The starting design is a nanobody of 113 residues that sits against a mostly helical surface of the serine-protein kinase RsbW from Methanobrevibacter. All structures and binding effects described here are inferred by computation, and none has been measured.

Target sequence: MEKIVVPGKVEYLSQVQEFINSKLKYYELLPKFQMQLELVIEEIFINIVKYAHMEDSSENKIVIYSLFDEESSVLTIKFVDKGIPFNPLKEEDPDLNADIENRKIGGLGLFLVKKNTDELEYKYKKGKNILTFKKSLK

Starting nanobody: DVQLQASGGGSVQAGGSLRLSCVASQNVSIFDFIGWYRQVPGSQRERVALIYDNEIYYAGSVEGRFTISRDNAKNSIYLQMNNLKPEDSAVYYCRAISDNDYWGQGTQVTVSS

Co-folded model of the target and the binder:
């Protein structure tokens, strides 16, 4: 898997998007799937920054791994951070519906991610949050 | 093929309102994504508002002031812009995405202080 390392700050979202897009540059991706992927990456990245790295600056790194299997057309993305343990996938964050009214915080959160990925997994291992998703691009 | 025609731009004083319209040549219900973007000279287009899967997303800078909506009977999407600020001045583009990616021609919004 190729990787990029970025600070856990929102202004680095564009570098993460470009890293992932560059792996798909020669692949003819339908615009709807490209937009779905863009939104999924945005929601996950902002979530990590918000909950794991929001107020620290110097040690806040997020490592993003990517793998595209051309034979199956499945993209695998893994986000790794050393922030506070936080499982964004646990069953119904209690008030996710209440957070819909606060759209200034980045929209629908993990509901969007769950609906637009084919597989989604969280692990906390050796002091690291590890969030993995898979998306079929066909 | 789909064509999008954007309109409703103009000049207003700060604190004023405008309503942008975008008429599609096909029923707007066929699109997976419908939205408004804006561009200031020298910058890239930025997403202002988006409808996807019956959910609505706004950029933080416009939340509470702008409202996106659609009218399927008129094949139209709208952006109601209230309490406009000089920094909202830009060319506004409607966008619709399905298997293809369609852009309107843009409409200029100018907000004077």
């Amino acid at each position: 898997m190729e990787k990029i390392v970025v600070p856990g700050k929102v202004e680095y979202l564009s570098q993460v998007q470009e890293f992932i897009n560059s792996k798909l540059k020669y692949y003819e991706l339908l615009p709807k799937f490209q937009m779905q992927l863009e939104l999924v990456i945005e929601e996950i990245f902002i979530n990590i920054v918000k909950y794991a790295h929001m107020e620290d600056s110097s040690e806040n790194k997020i490592v993003i791994y990517s793998l595209f299997d051309e034979e199956s057309s499945v993209l695998t993305i893994k986000f790794v951070d050393k922030g506070i343990p936080f499982n964004p996938l646990k069953e119904e964050d209690p008030d996710l519906n209440a957070d819909i009214e606060n759209r200034k915080i980045g929209g629908l959160g993990l509901f969007l991610v769950k609906k637009n990925t084919d597989e989604l997994e969280y692990k906390y291992k050796k002091g690291k949050n590890i969030l993995t998703f898979k998306k079929s691009l066909k | 093929d789909v064509q999008l025609q954007a309109s409703g731009g103009g000049s207003v004083q700060a604190g004023g309102s405008l309503r942008l319209s975008c008429v599609a040549s096909q029923n707007v219900s066929i699109f997976d994504f419908i939205g408004w973007y804006r561009q200031v000279p020298g910058s890239q287009r930025e997403r202002v508002a988006l409808i996807y899967d019956n959910e609505i997303y706004y950029a933080g800078s416009v939340e509470g002031r702008f409202t996106i909506s659609r009218d399927n009977a008129k094949n139209s999407i709208y952006l109601q812009m209230n309490n406009l600020k000089p920094e909202d001045s830009a060319v506004y583009y409607c966008r619709a995405i399905s298997d293809n990616d369609y852009w309107g021609q843009g409409t200029q919004v100018t907000v004077s202080s």

Residues are numbered sequentially along each chain, not by an antibody scheme. In CDR1, Asp32 rests on target Lys32, while Phe33 lies across target Lys32, Met35, Gln36 and Leu39. Framework Arg47 forms salt bridges with target Glu38 and Glu42.

In CDR2, Leu50 meets target Leu39, Tyr52 hydrogen-bonds to target Gln36 and Asn116, and Tyr57 covers target Gly107, Leu108 and Leu112. Binder Asp53 and Glu55 pair with target Lys115 and Arg103, respectively. CDR3 runs along target Leu30, Pro31, Lys32 and Met35.

Each trial mutates the nanobody and is compared with the reference, the best design so far, which is initially the starting design.

Q: What does Asp32Glu/Phe33Leu/Glu55Leu do?

A: Predicted binding is sharply reduced. Binder Glu32 only grazes target Lys32, and the smaller Leu33 keeps just Met35 from the patch the ring covered. Leu55 trades the salt bridge with target Arg103 for packing on Phe111. Binder Arg47 also loses target Glu38, and Ser98 loses its backbone hydrogen bond to target Lys32. Thinner packing at position 33 is a plausible cause, though no mutation is isolated.

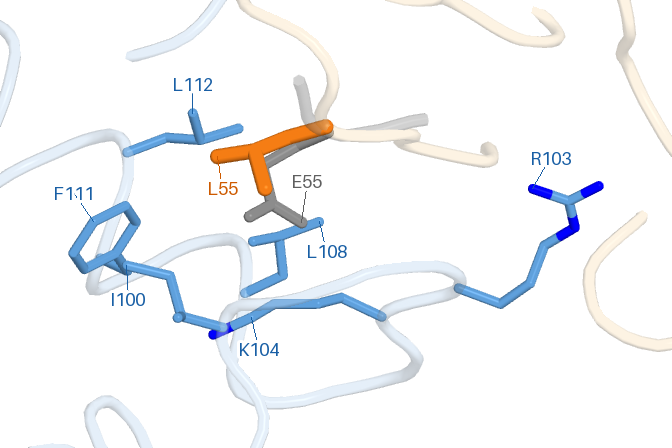
Glu55Leu near target Arg103, Leu108 and Phe111, with the old side chain in gray, the new one in orange and target residues in blue. Throughout, dashed lines are the polar contacts of just the one model drawn; the text goes by what most predictions agree on, which may be fewer bonds.

Q: How does Asp32Leu/Tyr52Trp/Ile97Thr fare?

A: Computed binding goes down. Binder Leu32 contacts target Gln36 in place of Lys32. Trp52 spreads over target Gln36, Leu39, Leu108, Leu112 and Asn116, but makes neither of tyrosine's hydrogen bonds. In CDR3, the smaller, polar Thr97 keeps target Pro31 and lets go of Lys32 and Met35. The added packing apparently fails to offset these losses.

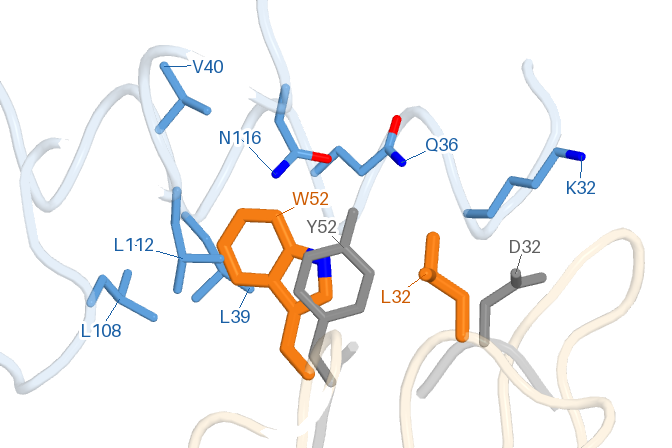
Tyr52Trp and Asp32Leu among target Lys32, Gln36, Leu39, Leu112 and Asn116.

Q: What follows from Tyr52Glu/Arg95Ile/Ser98Arg?

A: There is a large drop in predicted binding. Binder Glu52 keeps the hydrogen bond to target Gln36 and pairs with Lys115, but leaves Leu112 and Asn116. Ile95, like the arginine before it, just brushes target Met35. Arg98 loses the backbone bond to target Lys32, and neighbouring Asp99 loses its salt bridge to that lysine. Although binder Tyr37 gains contacts with target Met35 and Glu38, the loosened CDR3 may matter more.

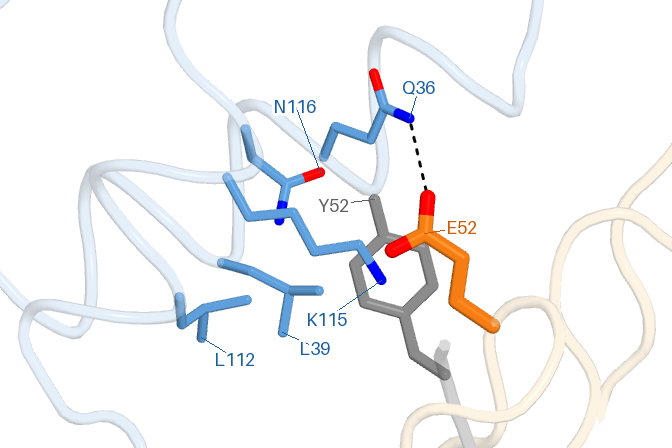
Tyr52Glu beside target Gln36, Leu112, Lys115 and Asn116.

Q: What happens with Phe33Arg/Tyr57Trp/Asn100Met?

A: Computed binding falls steeply. The variant has no reliable placement on the target, so its contacts cannot be read. Binder Phe33 had covered target Met35 and Leu39, Tyr57 had lain on Leu108 and Leu112, and Asn100 had skimmed Pro31. Putting a charge on the greasy patch under position 33 is one suspect.

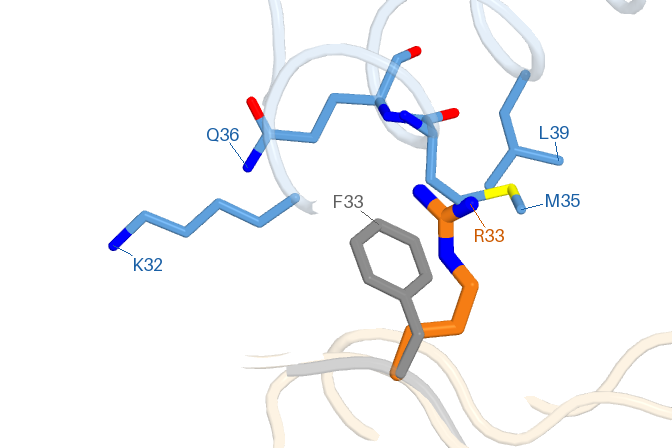
Phe33Arg near target Lys32, Met35, Gln36 and Leu39, with the variant laid onto the earlier design's pose.

Q: Where does Asp32Trp/Leu50Tyr/Asp53Tyr lead?

A: Predicted binding is greatly reduced, and the nanobody shifts on the target. Binder Trp32 packs against target Lys32 and Met35, while Tyr50 gives up Leu39 for a faint touch on Leu112. Tyr53 has no charge to pair with target Lys115. Binder Phe33 and Ile97 also lose some packing, suggesting that these larger rings together do not fit the original arrangement.

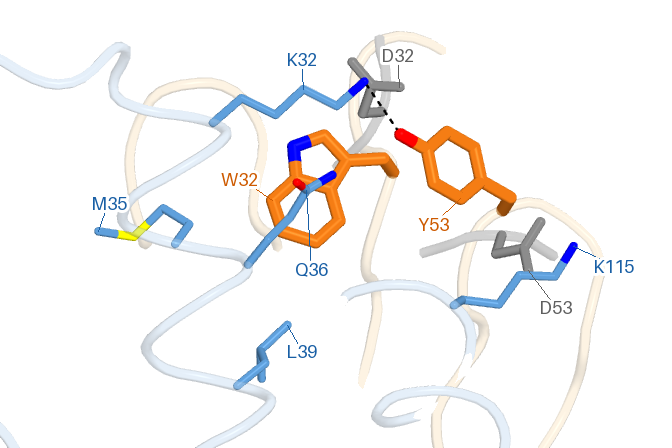
Asp32Trp and Asp53Tyr with target Lys32, Met35, Gln36 and Lys115.

Q: What is the effect of Phe33Trp alone?

A: Computed binding goes down a long way. The tryptophan contacts the same target residues as phenylalanine: Lys32, Met35, Gln36 and Leu39. The visible loss is nearby, in the hydrogen bond from binder Tyr52 to target Gln36. The larger ring may disturb a close fit, though the contacts hardly explain so large an effect.

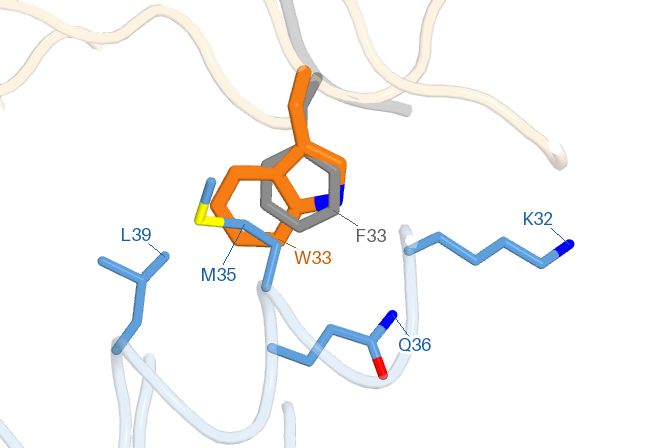
Phe33Trp against target Lys32, Met35, Gln36 and Leu39.

Q: How does Asp99Ile in CDR3 compare with the reference?

A: Predicted binding is essentially unchanged. The aspartate rested on target Leu30 and formed a salt bridge with Lys32, whereas isoleucine only brushes Leu30 and Pro31. That bridge seems dispensable, perhaps because water competes for charges at the edge of an interface. The reference keeps Asp99.

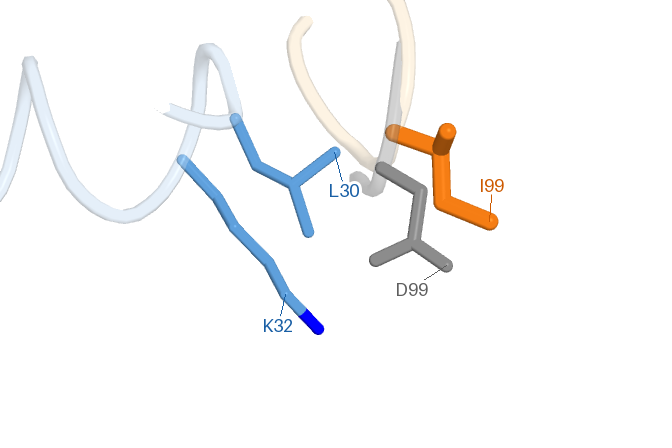
Asp99Ile beside target Leu30 and Lys32.

Q: What comes of Arg95His/Asp99Asn/Asp101Tyr, all in CDR3?

A: This combination reduces predicted binding. Binder His95 loses the light contact with target Met35, Asn99 loses the salt bridge to Lys32, and Tyr101 sits on Pro31 as aspartate did. Binder Ile97 and the Ser98 backbone also release target Lys32. Since Asp99Ile gave up the salt bridge without cost, this wider loosening is a likelier explanation.

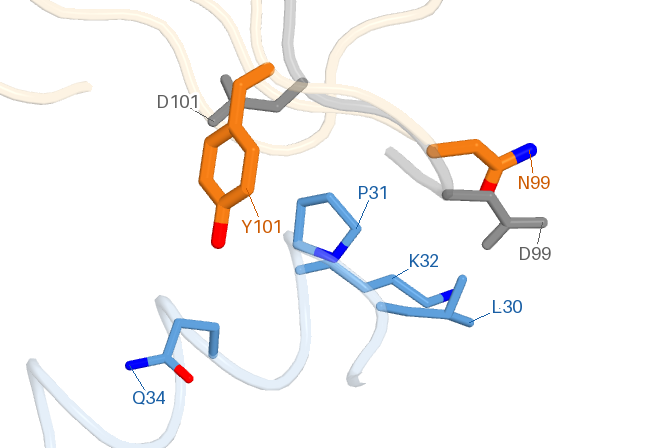
Asp99Asn and Asp101Tyr near target Leu30, Pro31, Lys32 and Gln34.

Q: What does Tyr52Phe, which removes a hydroxyl group, do?

A: Computed binding drops heavily. The ring still packs against target Leu112 and Asn116, but the hydrogen bonds to Gln36 and Asn116 are gone. Farther off, binder Arg47 loses target Glu38, and Ser98 loses its backbone bond to target Lys32. A bulky ring may sit poorly beside the target's amides when it cannot bond to them.

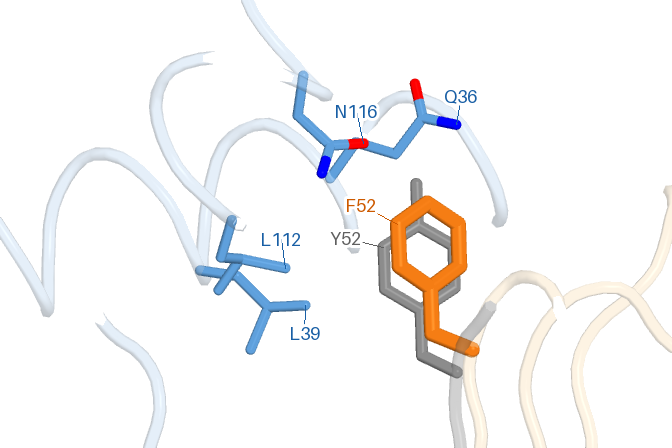
Tyr52Phe among target Gln36, Leu39, Leu112 and Asn116.

Q: How does Tyr52Val/Tyr58Leu/Ser98Gly turn out?

A: Predicted binding stays about level, and the reference stands. Binder Val52 retains only the packing on target Leu112. Position 58 has no lasting target contact with either side chain, and Gly98 preserves the backbone bond to target Lys32. The hydrogen bonds at position 52 are therefore not always required. A small side chain may be easier to accommodate than phenylalanine, or the accompanying mutations may compensate.

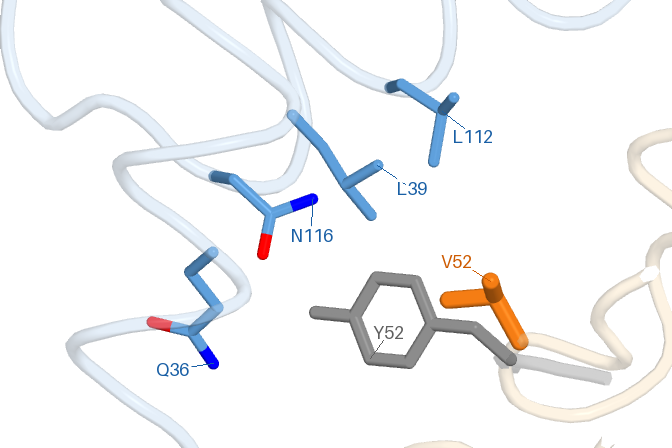
Tyr52Val with target Gln36, Leu39, Leu112 and Asn116.

Q: What is the result of Phe33Pro/Leu50Met/Tyr57Glu?

A: Predicted binding is severely reduced, and no trustworthy pose emerges. The mutations remove the binder's ring over target Met35 and Leu39, alter the leucine touching Leu39, and put a charge where tyrosine covered Leu108 and Leu112. Lost hydrophobic cover could be responsible, as could proline's constraint on the CDR1 backbone.

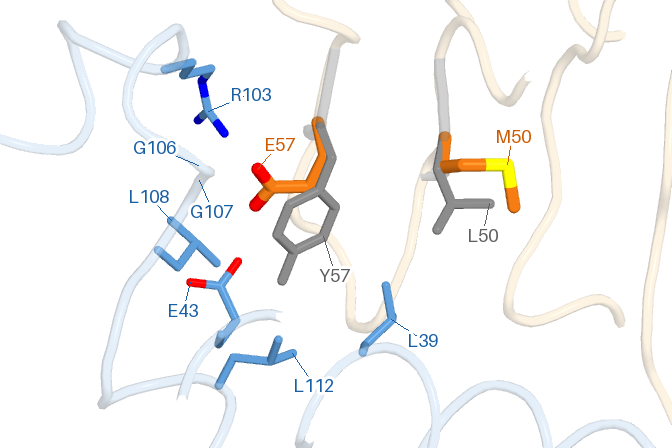
Tyr57Glu and Leu50Met near target Leu39, Gly107, Leu108 and Leu112, with the variant laid onto the earlier design's pose.

Q: What happens with Val28Ile/Glu55Ile/Ser98Gly?

A: Computed binding goes up, and this variant becomes the reference. Binder Ile55 exchanges the salt bridge to target Arg103 for hydrophobic packing on Leu108. Gly98 keeps the backbone bond to target Lys32, although Ile97 no longer packs on that lysine. Position 28 makes no steady target contact before or after.

The nonpolar contact at position 55 is an appealing explanation, but the credit cannot be divided. Leucine at that position was part of a variant with much weaker predicted binding, albeit alongside different mutations.

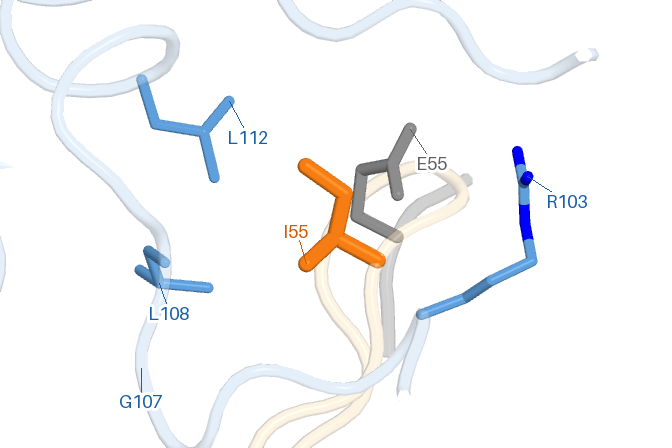
Glu55Ile beside target Arg103, Gly107, Leu108 and Leu112.

Q: What does Tyr52Gln do to this reference?

A: Predicted binding is improved, and Gln52 is carried forward with Ile28, Ile55 and Gly98. In the preceding reference, binder Tyr52 packed on target Leu112 and hydrogen-bonded to Asn116. Glutamine keeps that bond and packs along target Lys115 instead, while binder Arg47 gains contact with target Leu39. A flexible, neutral amide may supply the polar partner without the bulk of a ring.

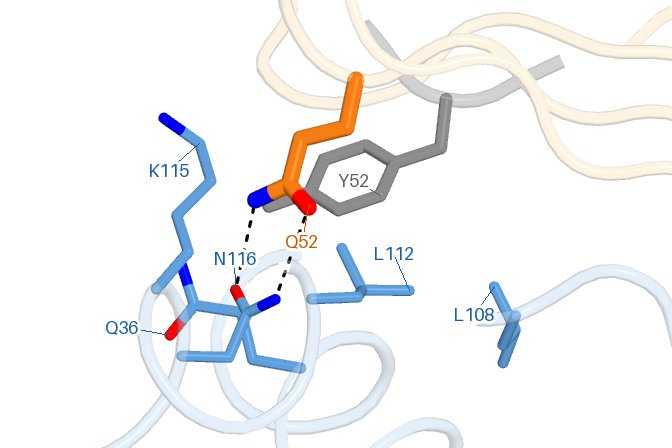
Tyr52Gln among target Gln36, Leu112, Lys115 and Asn116.

Q: How does Asn100Tyr in CDR3 fare?

A: Computed binding is much the same, so the mutation is not kept. Both side chains only graze target Pro31. An aromatic ring can stack well on proline, but this one finds no substantial packing.

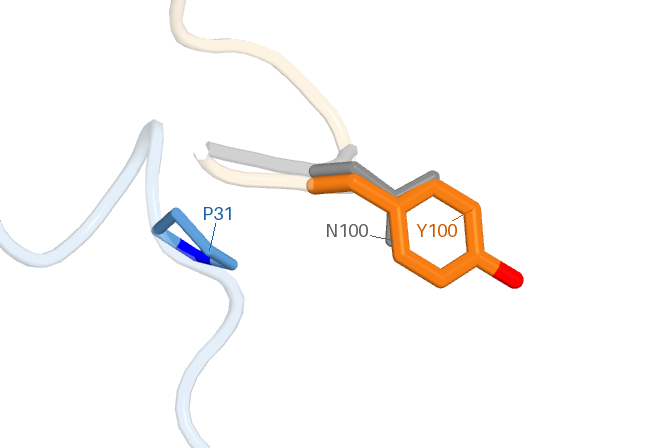
Asn100Tyr near target Pro31.

Q: What about Ile56Leu in CDR2?

A: Predicted binding holds steady, and Ile56 stays. The binder's isoleucine had no persistent target contact, and leucine just reaches target Ile100. Binder Arg47 meanwhile loses its packing on target Leu39. Both changes appear too minor to register.

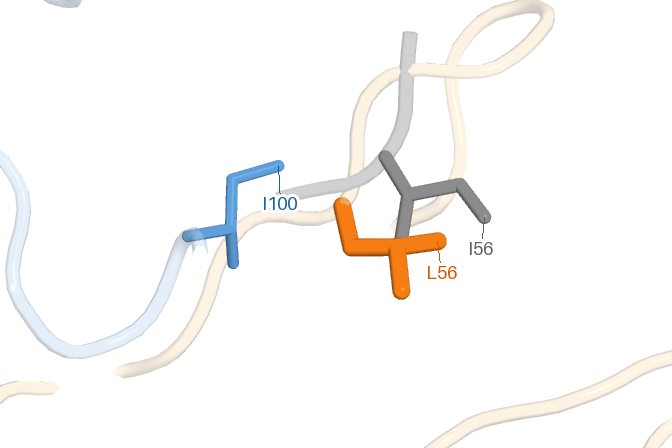
Ile56Leu near target Ile100.

Q: What follows from Asn100Ser?

A: There is no appreciable change in computed binding, and the reference is retained. The binder's serine skims target Pro31 just as asparagine and tyrosine did. With small and large side chains behaving alike, this position seems to contribute little.

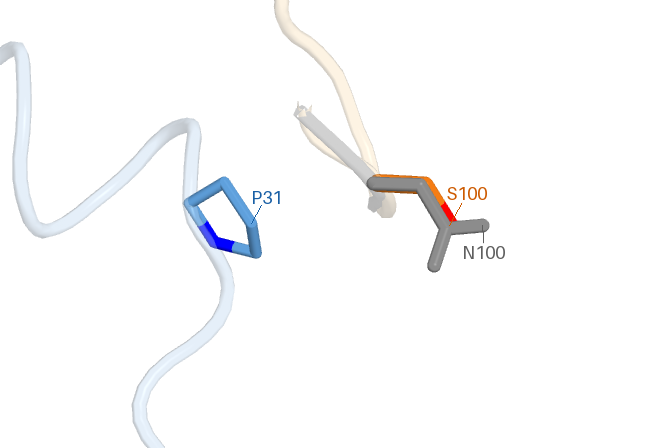
Asn100Ser near target Pro31, with the old binder laid onto the new pose.

Q: What is the effect of Ala59Ser in CDR2?

A: Predicted binding is effectively unchanged, leaving the reference in place. Neither alanine nor serine contacts the target consistently, so the added hydroxyl finds no steady partner there. Binder Arg47 again loses its packing on target Leu39, without apparent cost.

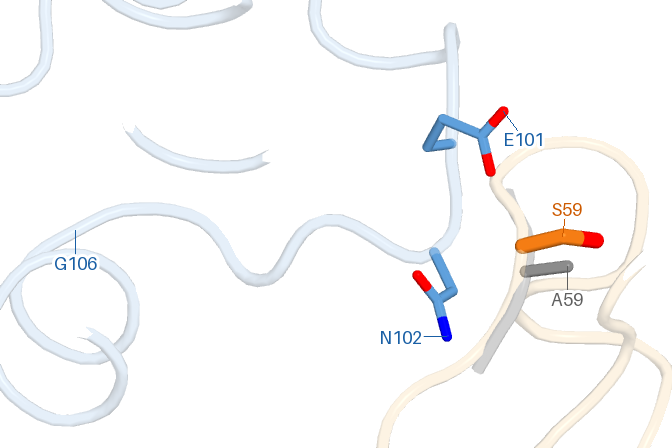
Ala59Ser near target Glu101, Asn102 and Gly106.

The best design overall carries Val28Ile/Tyr52Gln/Glu55Ile/Ser98Gly. Its predicted binding is greatly improved over the start, and its interface is modelled with confidence.

Final nanobody: DVQLQASGGGSVQAGGSLRLSCVASQNISIFDFIGWYRQVPGSQRERVALIQDNIIYYAGSVEGRFTISRDNAKNSIYLQMNNLKPEDSAVYYCRAIGDNDYWGQGTQVTVSS

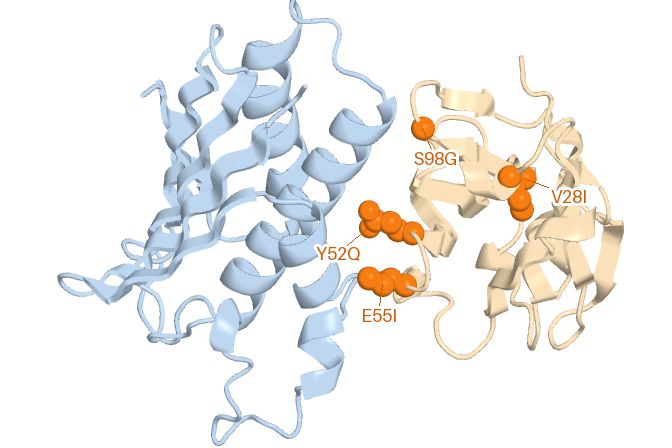
The whole final complex, with the target in pale blue, the binder in pale orange and the side chains that differ from the start as orange spheres.

For this target, the predictions favor hydrophobic cover on the helix bearing Met35 and Leu39. Binder Phe33 supplies it, flanked by Leu50 and by Ile97, which also reaches target Pro31. Every variant replacing Phe33 has far weaker predicted binding, although only tryptophan is tested alone.

Near target Lys115 and Asn116, the predictions favor a neutral, hydrogen-bonding glutamine at binder position 52. The best design also has a nonpolar Ile55, which in the final model lies on target Phe111 and Lys115. It retains complementary charges, with binder Arg47 facing target Glu38 and Glu42 and binder Asp53 facing target Lys115, though neither is tested by a single mutation.

In CDR3, the predictions favor a small residue at position 98, serine or glycine, with its backbone bonded to target Lys32. Binder positions 56, 59, 99 and 100 tolerate the single mutations tried, with no computed gain. The changes to avoid, on these predictions, are replacing Phe33, putting phenylalanine at position 52, adding bulky rings at positions 32, 50 and 53 together, and combinations that loosen CDR3 from target Lys32 by breaking that backbone bond.